# Editing a nanobody against a Dyadobacter DUF6616 family protein

The starting design was a nanobody modelled against a DUF6616 family protein from Dyadobacter, where it sat on a helix and the neighbouring loop and strand. All structures and effects on binding reported here came from computation, not experiment. Numbering is sequential along each chain, not by an antibody scheme.

Target: MYIFVEMWNPKQAWLDLPKADRTDYIAAVGGAIESLLASGVEIVTWSFNDTTIDNFNGFQYFAIWKFPTQDLVLSFQKMVAEAGWYNYFEQVNASGLIGEPGPVLDHSIAL

Starting design: EVQLVESGGGVVQPGGSLRLSCVASRIDFSKALMAWYRQTPGNQRDWLATISSDDSTNYADSVKGRFTVSRDNAKNTVYLQMNSLRPEDTALYYCRDAYKTYWGQGTLVTVSS

Predicted starting complex, target first:
């Protein structure tokens, strides 16, 4: 089971699109999302980022997903890139196996 | 608010069968992508099967050939027919609209020798 975190903001290229073109693009993205969900990918959340939190990272939106396999994580990344998502959105990602605090803290100590 | 009620769980011998039901309310069920999951103690929730609005189905390898998902849109109900049950199928079973983030209480299936 893999976690994938996306955080993104619109670029000027998105803001310059007519709203009808934005709507059409999001409809196509929805088809890709449906394909992922049909394959067992799980949405944990799609959220507005709370801008009042400590160390706010500047991104307006975030999503958290669970993937049953690494192959689906790779397919997801390919789908996002091929859809041209990064032409419209500035994004950072985090991903990894679902884990526990202990190993991460132990690694931090041993650095 | 989406409400999900799973039912049909129980105790069954290995090789037995059960049919689970899930009634979903306050959604456009006929257009929903419905899915089944299970969870054993101390483990993550595992995806089992999905049924699309056009009745297309997908299955996890662990259940393919033994489990069948179906839907009845008139009753806002999705079903999981479980055949050839094994002790490792013992779990709490959940349904969900795959686009939503809410979970029901689940229904417990116990397969004991």
């Amino acid at each position: 089971m893999y976690i994938f975190v996306e955080m993104w903001n619109p670029k000027q290229a998105w803001l310059d699109l007519p709203k009808a073109d934005r709507t059409d693009y999001i409809a196509a993205v929805g088809g890709a999302i449906e394909s992922l969900l049909a394959s067992g990918v799980e949405i944990v959340t799609w959220s507005f980022n709370d801008t009042t939190i400590d160390n706010f990272n500047g991104f307006q939106y975030f999503a958290i997903w669970k993937f049953p396999t690494q192959d689906l994580v790779l397919s997801f990344q390919k789908m996002v890139a091929e859809a041209g998502w990064y032409n419209y959105f500035e994004q950072v990602n985090a991903s990894g196996l679902i884990g526990e605090p202990g190993p991460v803290l132990d690694h931090s100590i041993a650095l | 608010e989406v409400q999900l009620v799973e039912s049909g769980g129980g105790v069954v011998q290995p090789g037995g069968s059960l049919r689970l039901s899930c009634v979903a309310s306050r959604i456009d069920f006929s257009k929903a992508l419905m899915a089944w999951y299970r969870q054993t103690p101390g483990n993550q929730r595992d995806w089992l099967a999905t049924i699309s609005s056009d009745d297309s189905t997908n299955y996890a390898d662990s259940v393919k050939g033994r489990f069948t998902v179906s839907r009845d849109n008139a009753k806002n109900t999705v079903y999981l027919q479980m055949n050839s049950l094994r002790p490792e199928d013992t779990a709490l079973y959940y349904c969900r609209d795959a686009y939503k983030t809410y979970w029901g209480q689940g229904t417990l299936v116990t397969v004991s020798s």

On the target's helix, binder Tyr99 (CDR3) lay against Ile33, Glu34 and Leu37. Binder Ala98 (CDR3) touched Leu37, Leu33 (CDR1) covered Leu37 and Ala38, and Thr50 and Asn58 (CDR2) met Ala38. Binder Arg96 (CDR3) formed a salt bridge with Glu42 on the target's strand. In the framework, Trp47 rested on target Ser39 and Gly40, while Gln44 contacted target Ile98 and hydrogen-bonded to Lys66.

Each round was compared with the parent sequence, the best design up to that point.

## Round 1: Leu33Trp, Thr50Tyr and Tyr99Trp

As a result of Leu33Trp, Thr50Tyr and Tyr99Trp, much predicted affinity was lost. All three enlarged side chains facing the target's helix, and no reliable pose emerged. Crowding was plausible, but no single edit could be blamed.

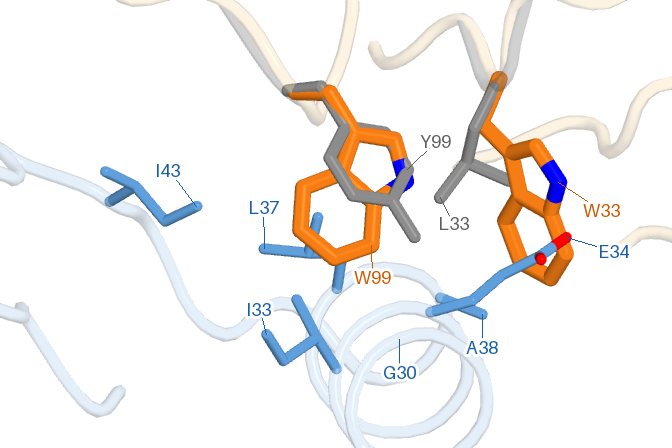
Tyr99Trp and Leu33Trp are overlaid on the parent's pose near target Ile33, Glu34, Leu37 and Ala38, with old side chains gray, new ones orange and target residues blue. In every panel, a dashed line is a polar contact in that particular model; a bond that most other predictions lack is treated as absent in the text.

## Round 2: Asp55Gly, Asn58Lys and Thr101Ile

Should Asp55Gly, Asn58Lys and Thr101Ile be adopted, the prediction ran, the target would be held more tightly. Asn58 had hydrogen-bonded to the backbone of target Ala38, whereas the longer Lys58 lay against Ala38 and bonded to Ser39. Position 55 (CDR2) had no stable contact either way, and position 101 (CDR3) still only grazed the target's strand. Binder Arg96 also gained a hydrogen bond to the backbone of target Ile43. The individual contributions were unresolved, and all three edits entered the parent sequence.

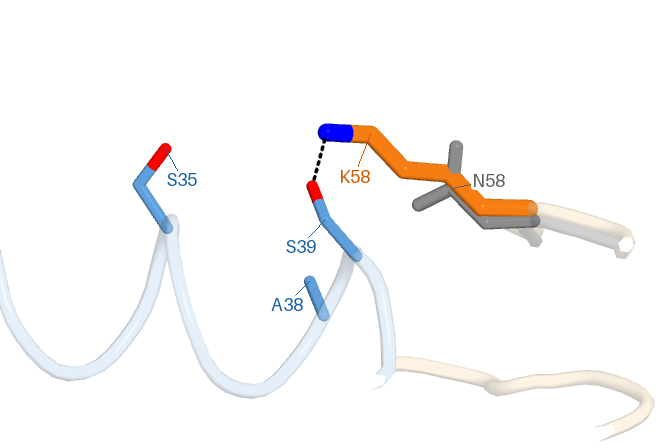
Asn58Lys is shown beside target Ser35, Ala38 and Ser39.

## Round 3: Leu33Ile, Ala98Tyr and Ile101Met

In modelled binding, the variant with Leu33Ile, Ala98Tyr and Ile101Met fell far short of the parent sequence. Binder Leu33 and Ala98 had both touched target Leu37, so branching one and enlarging the other may have spoiled a shared fit. The new contacts could not be determined.

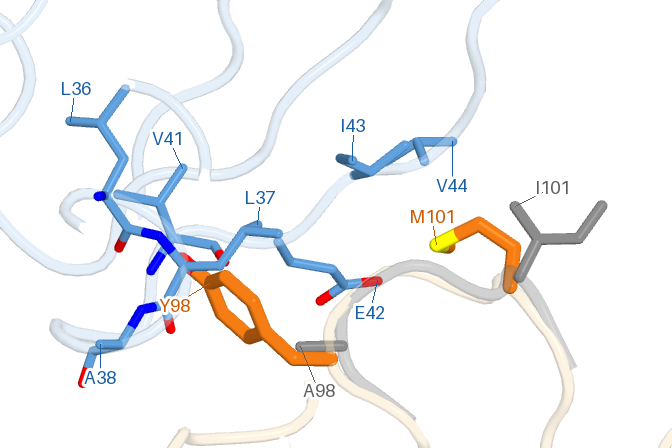
Ala98Tyr and Ile101Met are overlaid on the parent's pose near target Leu37, Ile43 and Val44.

## Round 4: Leu33Ile

Carrying Leu33Ile alone, the binder was predicted to attach far less firmly and could not be placed reliably. Isoleucine matches leucine in size but branches closer to the backbone, suggesting that shape mattered against target Leu37 and Ala38. This edit could by itself have accounted for round 3.

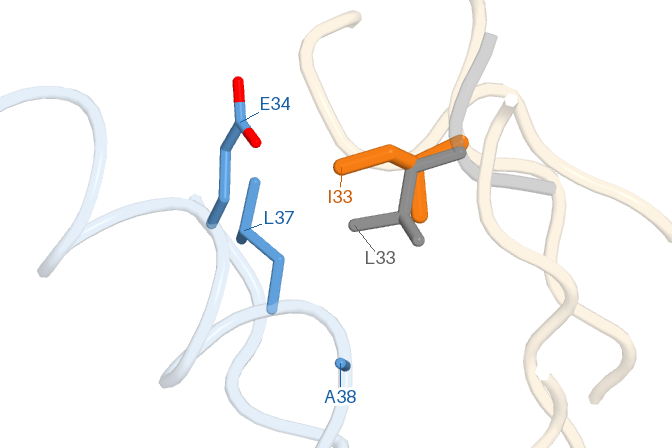
Leu33Ile is shown beside target Glu34, Leu37 and Ala38.

## Round 5: Ala98Met

For Ala98Met, the computed call was worse. Methionine kept alanine's contact with target Leu37 and reached Gly40, whose backbone also gained a hydrogen bond from binder Tyr37. However, binder Tyr99 lost its contact with target Ile33 and its hydrogen bond to the Glu34 backbone. The longer side chain apparently displaced a more valuable neighbour, and Ala98 was retained.

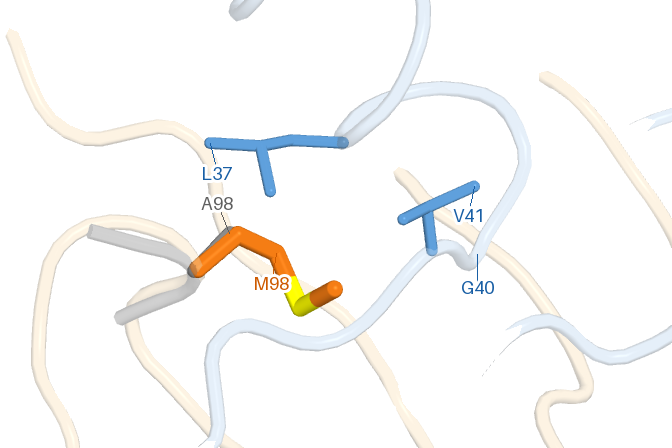
Ala98Met is shown beside target Leu37, Gly40 and Val41.

## Round 6: Leu33Pro, Arg96Ser and Tyr99Phe

With Leu33Pro, Arg96Ser and Tyr99Phe, predicted affinity dropped sharply, and the pose became uncertain. Proline constrained the CDR1 backbone, serine could not form a salt bridge with target Glu42, and phenylalanine lacked tyrosine's hydroxyl. Any of these might have contributed.

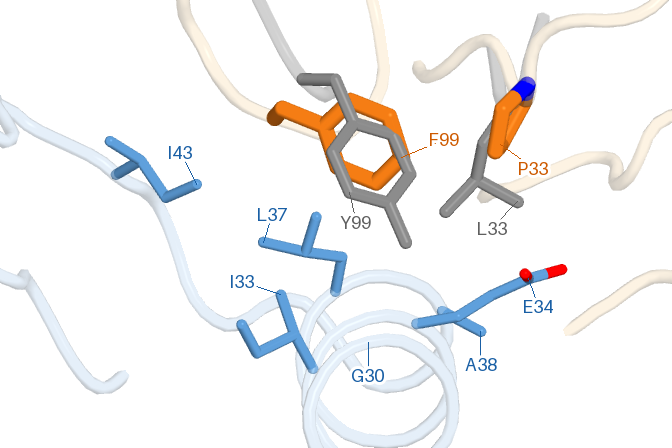
Tyr99Phe and Leu33Pro are overlaid on the parent's pose near target Ile33, Glu34, Leu37 and Ala38.

## Round 7: Lys58Thr, Ala98Leu and Lys100Arg

Were Lys58Thr, Ala98Leu and Lys100Arg adopted, the target would be expected to be held far more weakly. No dependable complex was obtained. Threonine may have been too short to reach target Ser39, and leucine added bulk beside target Leu37, as methionine had. Binder Lys100 (CDR3) had made no lasting contact.

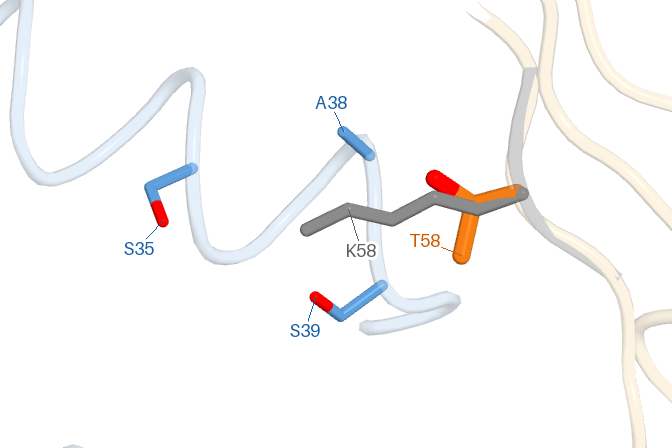
Lys58Thr is overlaid on the parent's pose near target Ser35, Ala38 and Ser39.

## Round 8: Ile101Val

The Ile101Val variant's predicted binding roughly paralleled that of the parent sequence. Isoleucine had brushed target Ile43 and Val44, and valine brushed these and Thr45. Such light contact probably made one methyl group unimportant, and Ile101 stayed.

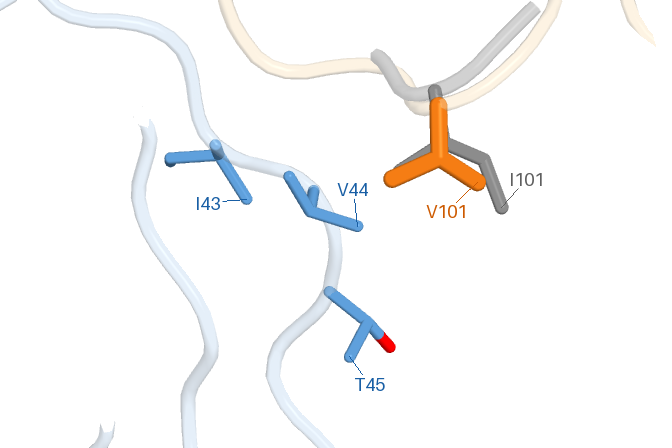
Ile101Val is shown beside target Ile43, Val44 and Thr45.

## Round 9: Leu33Phe

Carrying Leu33Phe, the binder was expected to attach much less firmly. No credible binding mode remained. The rigid, larger ring presumably could not reproduce leucine's fit against target Leu37 and Ala38, despite being nonpolar.

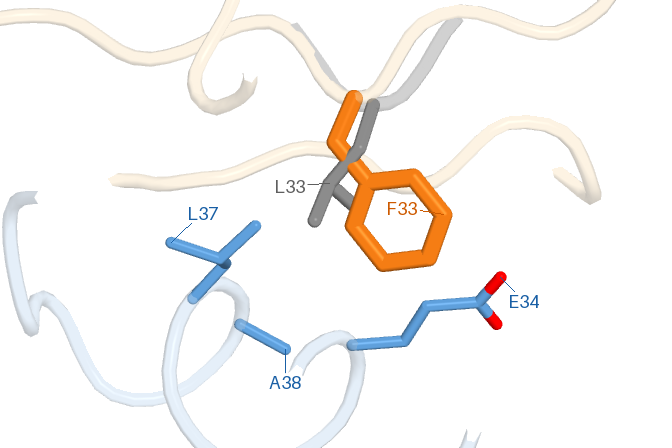
Leu33Phe is shown beside target Glu34, Leu37 and Ala38.

## Round 10: Leu33Lys

For Leu33Lys, the computed call was far worse, with the binder's position unresolved. Lysine brought a charge to the nonpolar patch of target Leu37 and Ala38 and, like the earlier replacements, lacked leucine's shape.

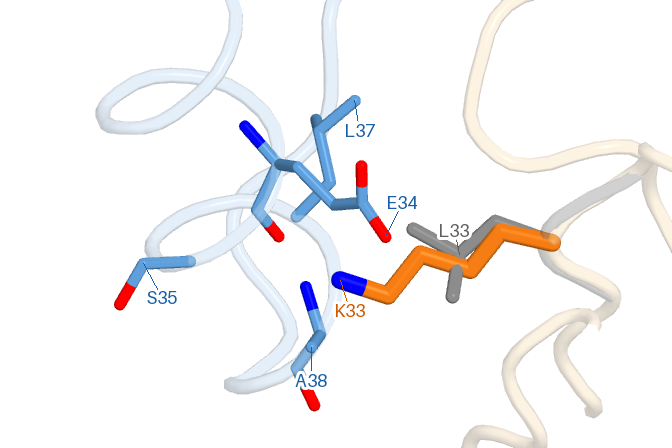
Leu33Lys is overlaid on the parent's pose near target Glu34, Ser35, Leu37 and Ala38.

## Round 11: Arg96Ile

As a result of Arg96Ile, predicted affinity fell steeply, and no trustworthy pose was found. Arginine had lain against target Glu42, paired with its charge and hydrogen-bonded to the Ile43 backbone. An isoleucine side chain can supply neither polar interaction, which probably cost the binder its anchor on the strand.

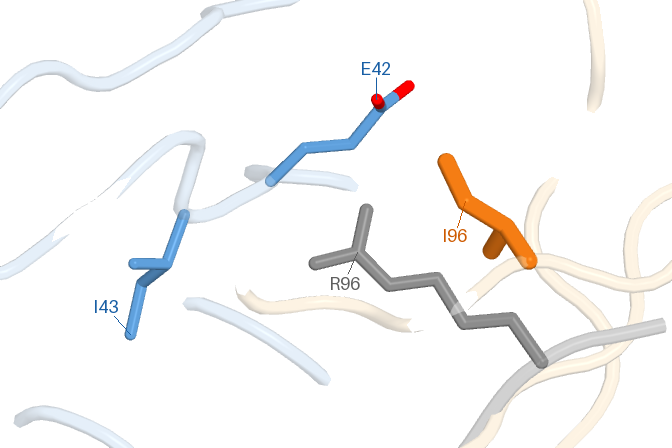
Arg96Ile is shown beside target Glu42 and Ile43.

## Round 12: Leu33Pro, Arg96Lys and Tyr99Phe

Should Leu33Pro, Arg96Lys and Tyr99Phe be adopted, a far weaker hold on the target was predicted. Unlike the serine of round 6, lysine preserved a positive charge for target Glu42, yet the complex was still poorly defined. The accompanying edits left open whether lysine alone could replace arginine.

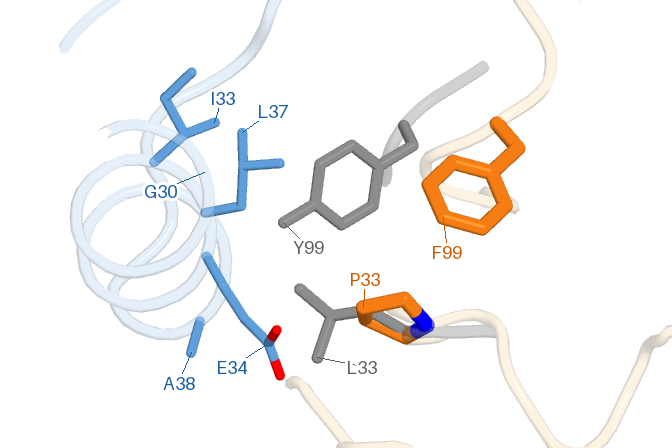
Tyr99Phe and Leu33Pro are overlaid on the parent's pose near target Gly30, Ile33, Glu34, Leu37 and Ala38.

## Round 13: Leu33Phe, Tyr99Met and Ile101Leu

The variant with Leu33Phe, Tyr99Met and Ile101Leu greatly underperformed the parent sequence in predicted binding and had no settled pose. Methionine removed the ring that had lain against target Ile33, Glu34 and Leu37. Because Leu33Phe alone had caused a large loss, little could be learned about the other two edits.

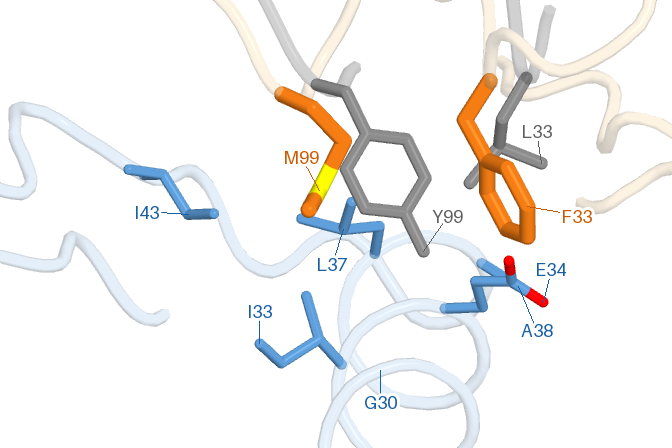
Tyr99Met and Leu33Phe are shown beside target Ile33, Glu34, Leu37 and Ala38.

## Round 14: Lys58Asn, Tyr99Val and Ile101Thr

Carrying Lys58Asn, Tyr99Val and Ile101Thr, the binder was modelled as attaching far less firmly, in no definite orientation. Asn58 and Thr101 had both been tolerated in the starting design, so suspicion fell on Val99. It was probably too small to cover the target's helix as tyrosine had.

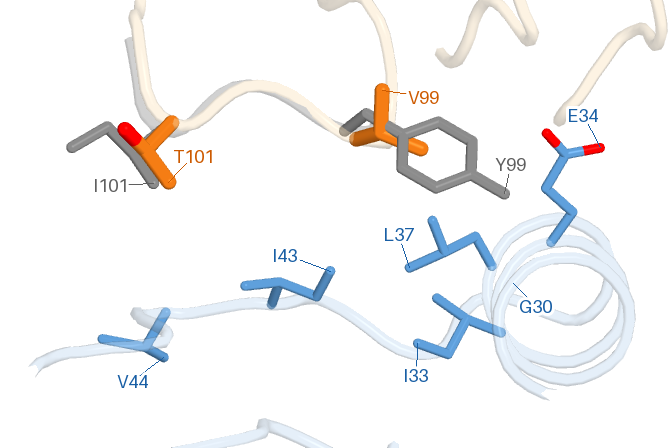
Tyr99Val and Ile101Thr are shown beside target Ile33, Glu34, Leu37, Ile43 and Val44.

## Round 15: Leu33Arg

For Leu33Arg, the computed call was far worse, and no contacts could be assigned. Like lysine, this long, charged side chain seemed a poor substitute for leucine on target Leu37 and Ala38, even with acidic Glu34 nearby.

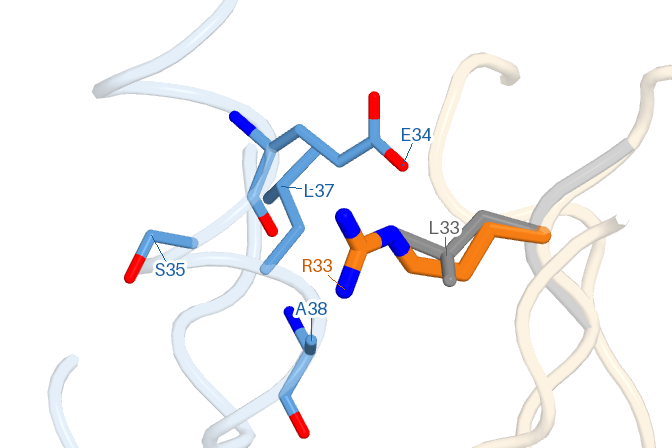
Leu33Arg is overlaid on the parent's pose near target Glu34, Ser35, Leu37 and Ala38.

## Round 16: Tyr99Leu

Tyr99Leu resulted in a large loss of predicted affinity and left the binder without a convincing placement. Leucine offered neither tyrosine's broad face for target Ile33 and Leu37 nor a side-chain donor for Glu34. Hydrophobicity alone appeared insufficient here.

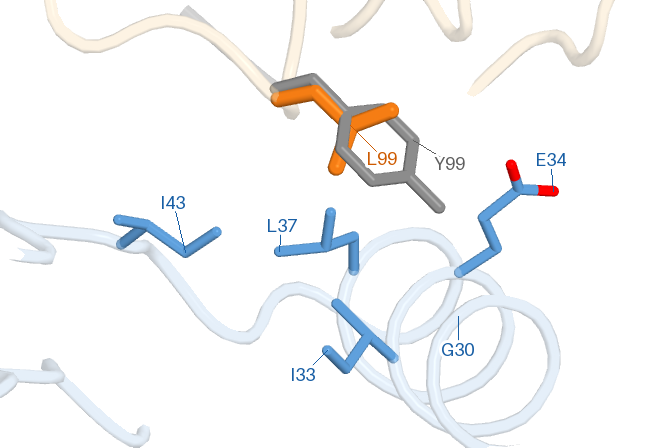
Tyr99Leu is shown beside target Gly30, Ile33, Glu34 and Leu37.

## Round 17: Tyr99Trp

Were Tyr99Trp adopted, the target would be expected to be held far more tightly. Tryptophan kept tyrosine's contacts with target Ile33, Glu34 and Leu37 and extended along the helix to Gly30. A hydrogen bond to Glu34 took the place of tyrosine's bond to that residue's backbone. Glycine, having no side chain, probably left room for the larger ring system.

Trp99 entered the parent sequence. Its benefit suggested that Leu33Trp, Thr50Tyr or both had caused the loss in round 1, although that round had a different parent.

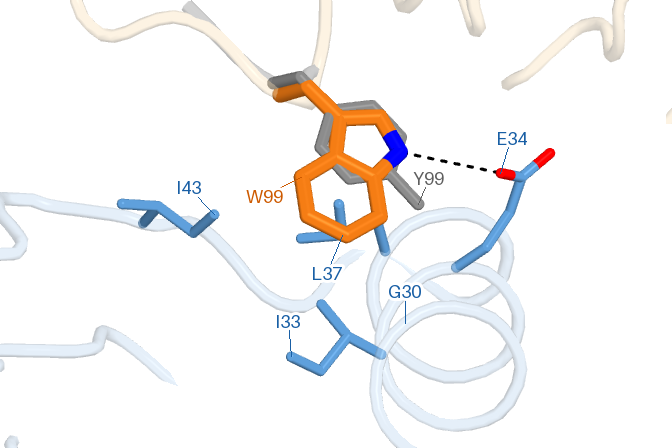
Tyr99Trp is shown beside target Gly30, Ile33, Glu34 and Leu37.

## Round 18: Thr50Ile, Trp99Gln and Ile101His

The variant with Thr50Ile, Trp99Gln and Ile101His trailed far behind the parent sequence in predicted binding, and its pose was unreliable. Isoleucine lacked the hydroxyl of Thr50, which in this parent touched target Ala38 and hydrogen-bonded to its backbone. Glutamine gave up the aromatic surface on the helix, while histidine altered only a marginal contact with the strand. Losing Trp99 was a likely cause, though it was not isolated.

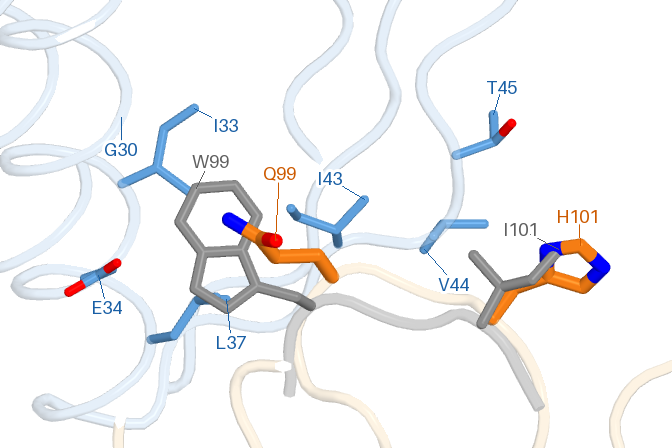
Trp99Gln and Ile101His are shown beside target Gly30, Ile33, Glu34, Leu37, Ile43 and Val44.

## The final design and the target's preferences

The best design came from round 17 and carried Asp55Gly, Asn58Lys, Tyr99Trp and Thr101Ile. It was predicted to bind far better than the starting design, with moderate confidence in the modelled interface.

Final design: EVQLVESGGGVVQPGGSLRLSCVASRIDFSKALMAWYRQTPGNQRDWLATISSDGSTKYADSVKGRFTVSRDNAKNTVYLQMNSLRPEDTALYYCRDAWKIYWGQGTLVTVSS

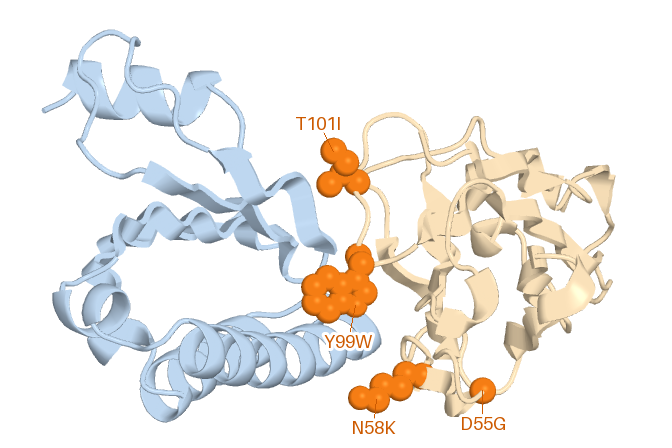
The final complex is shown with the target in pale blue, the binder in pale orange and side chains that differ from the start as orange spheres.

The predictions favored a close nonpolar fit on the target's helix, flanked by polar anchors. Binder position 99 did best with a large aromatic residue able to donate a hydrogen bond, tryptophan spanning target Gly30 to Leu37. Position 33 favored leucine on target Leu37 and Ala38, position 98 a small alanine, and position 96 an arginine paired with target Glu42.

Binder Lys58 and Thr50 added hydrogen bonds at target Ser39 and Ala38, although neither was tested alone, and the framework contacts of Gln44 and Trp47 were never varied. Position 101 accepted isoleucine or valine about equally. The predictions argued against replacing Leu33 even conservatively, adding bulk at position 98, stripping the charge from position 96 or giving up the aromatic ring at position 99.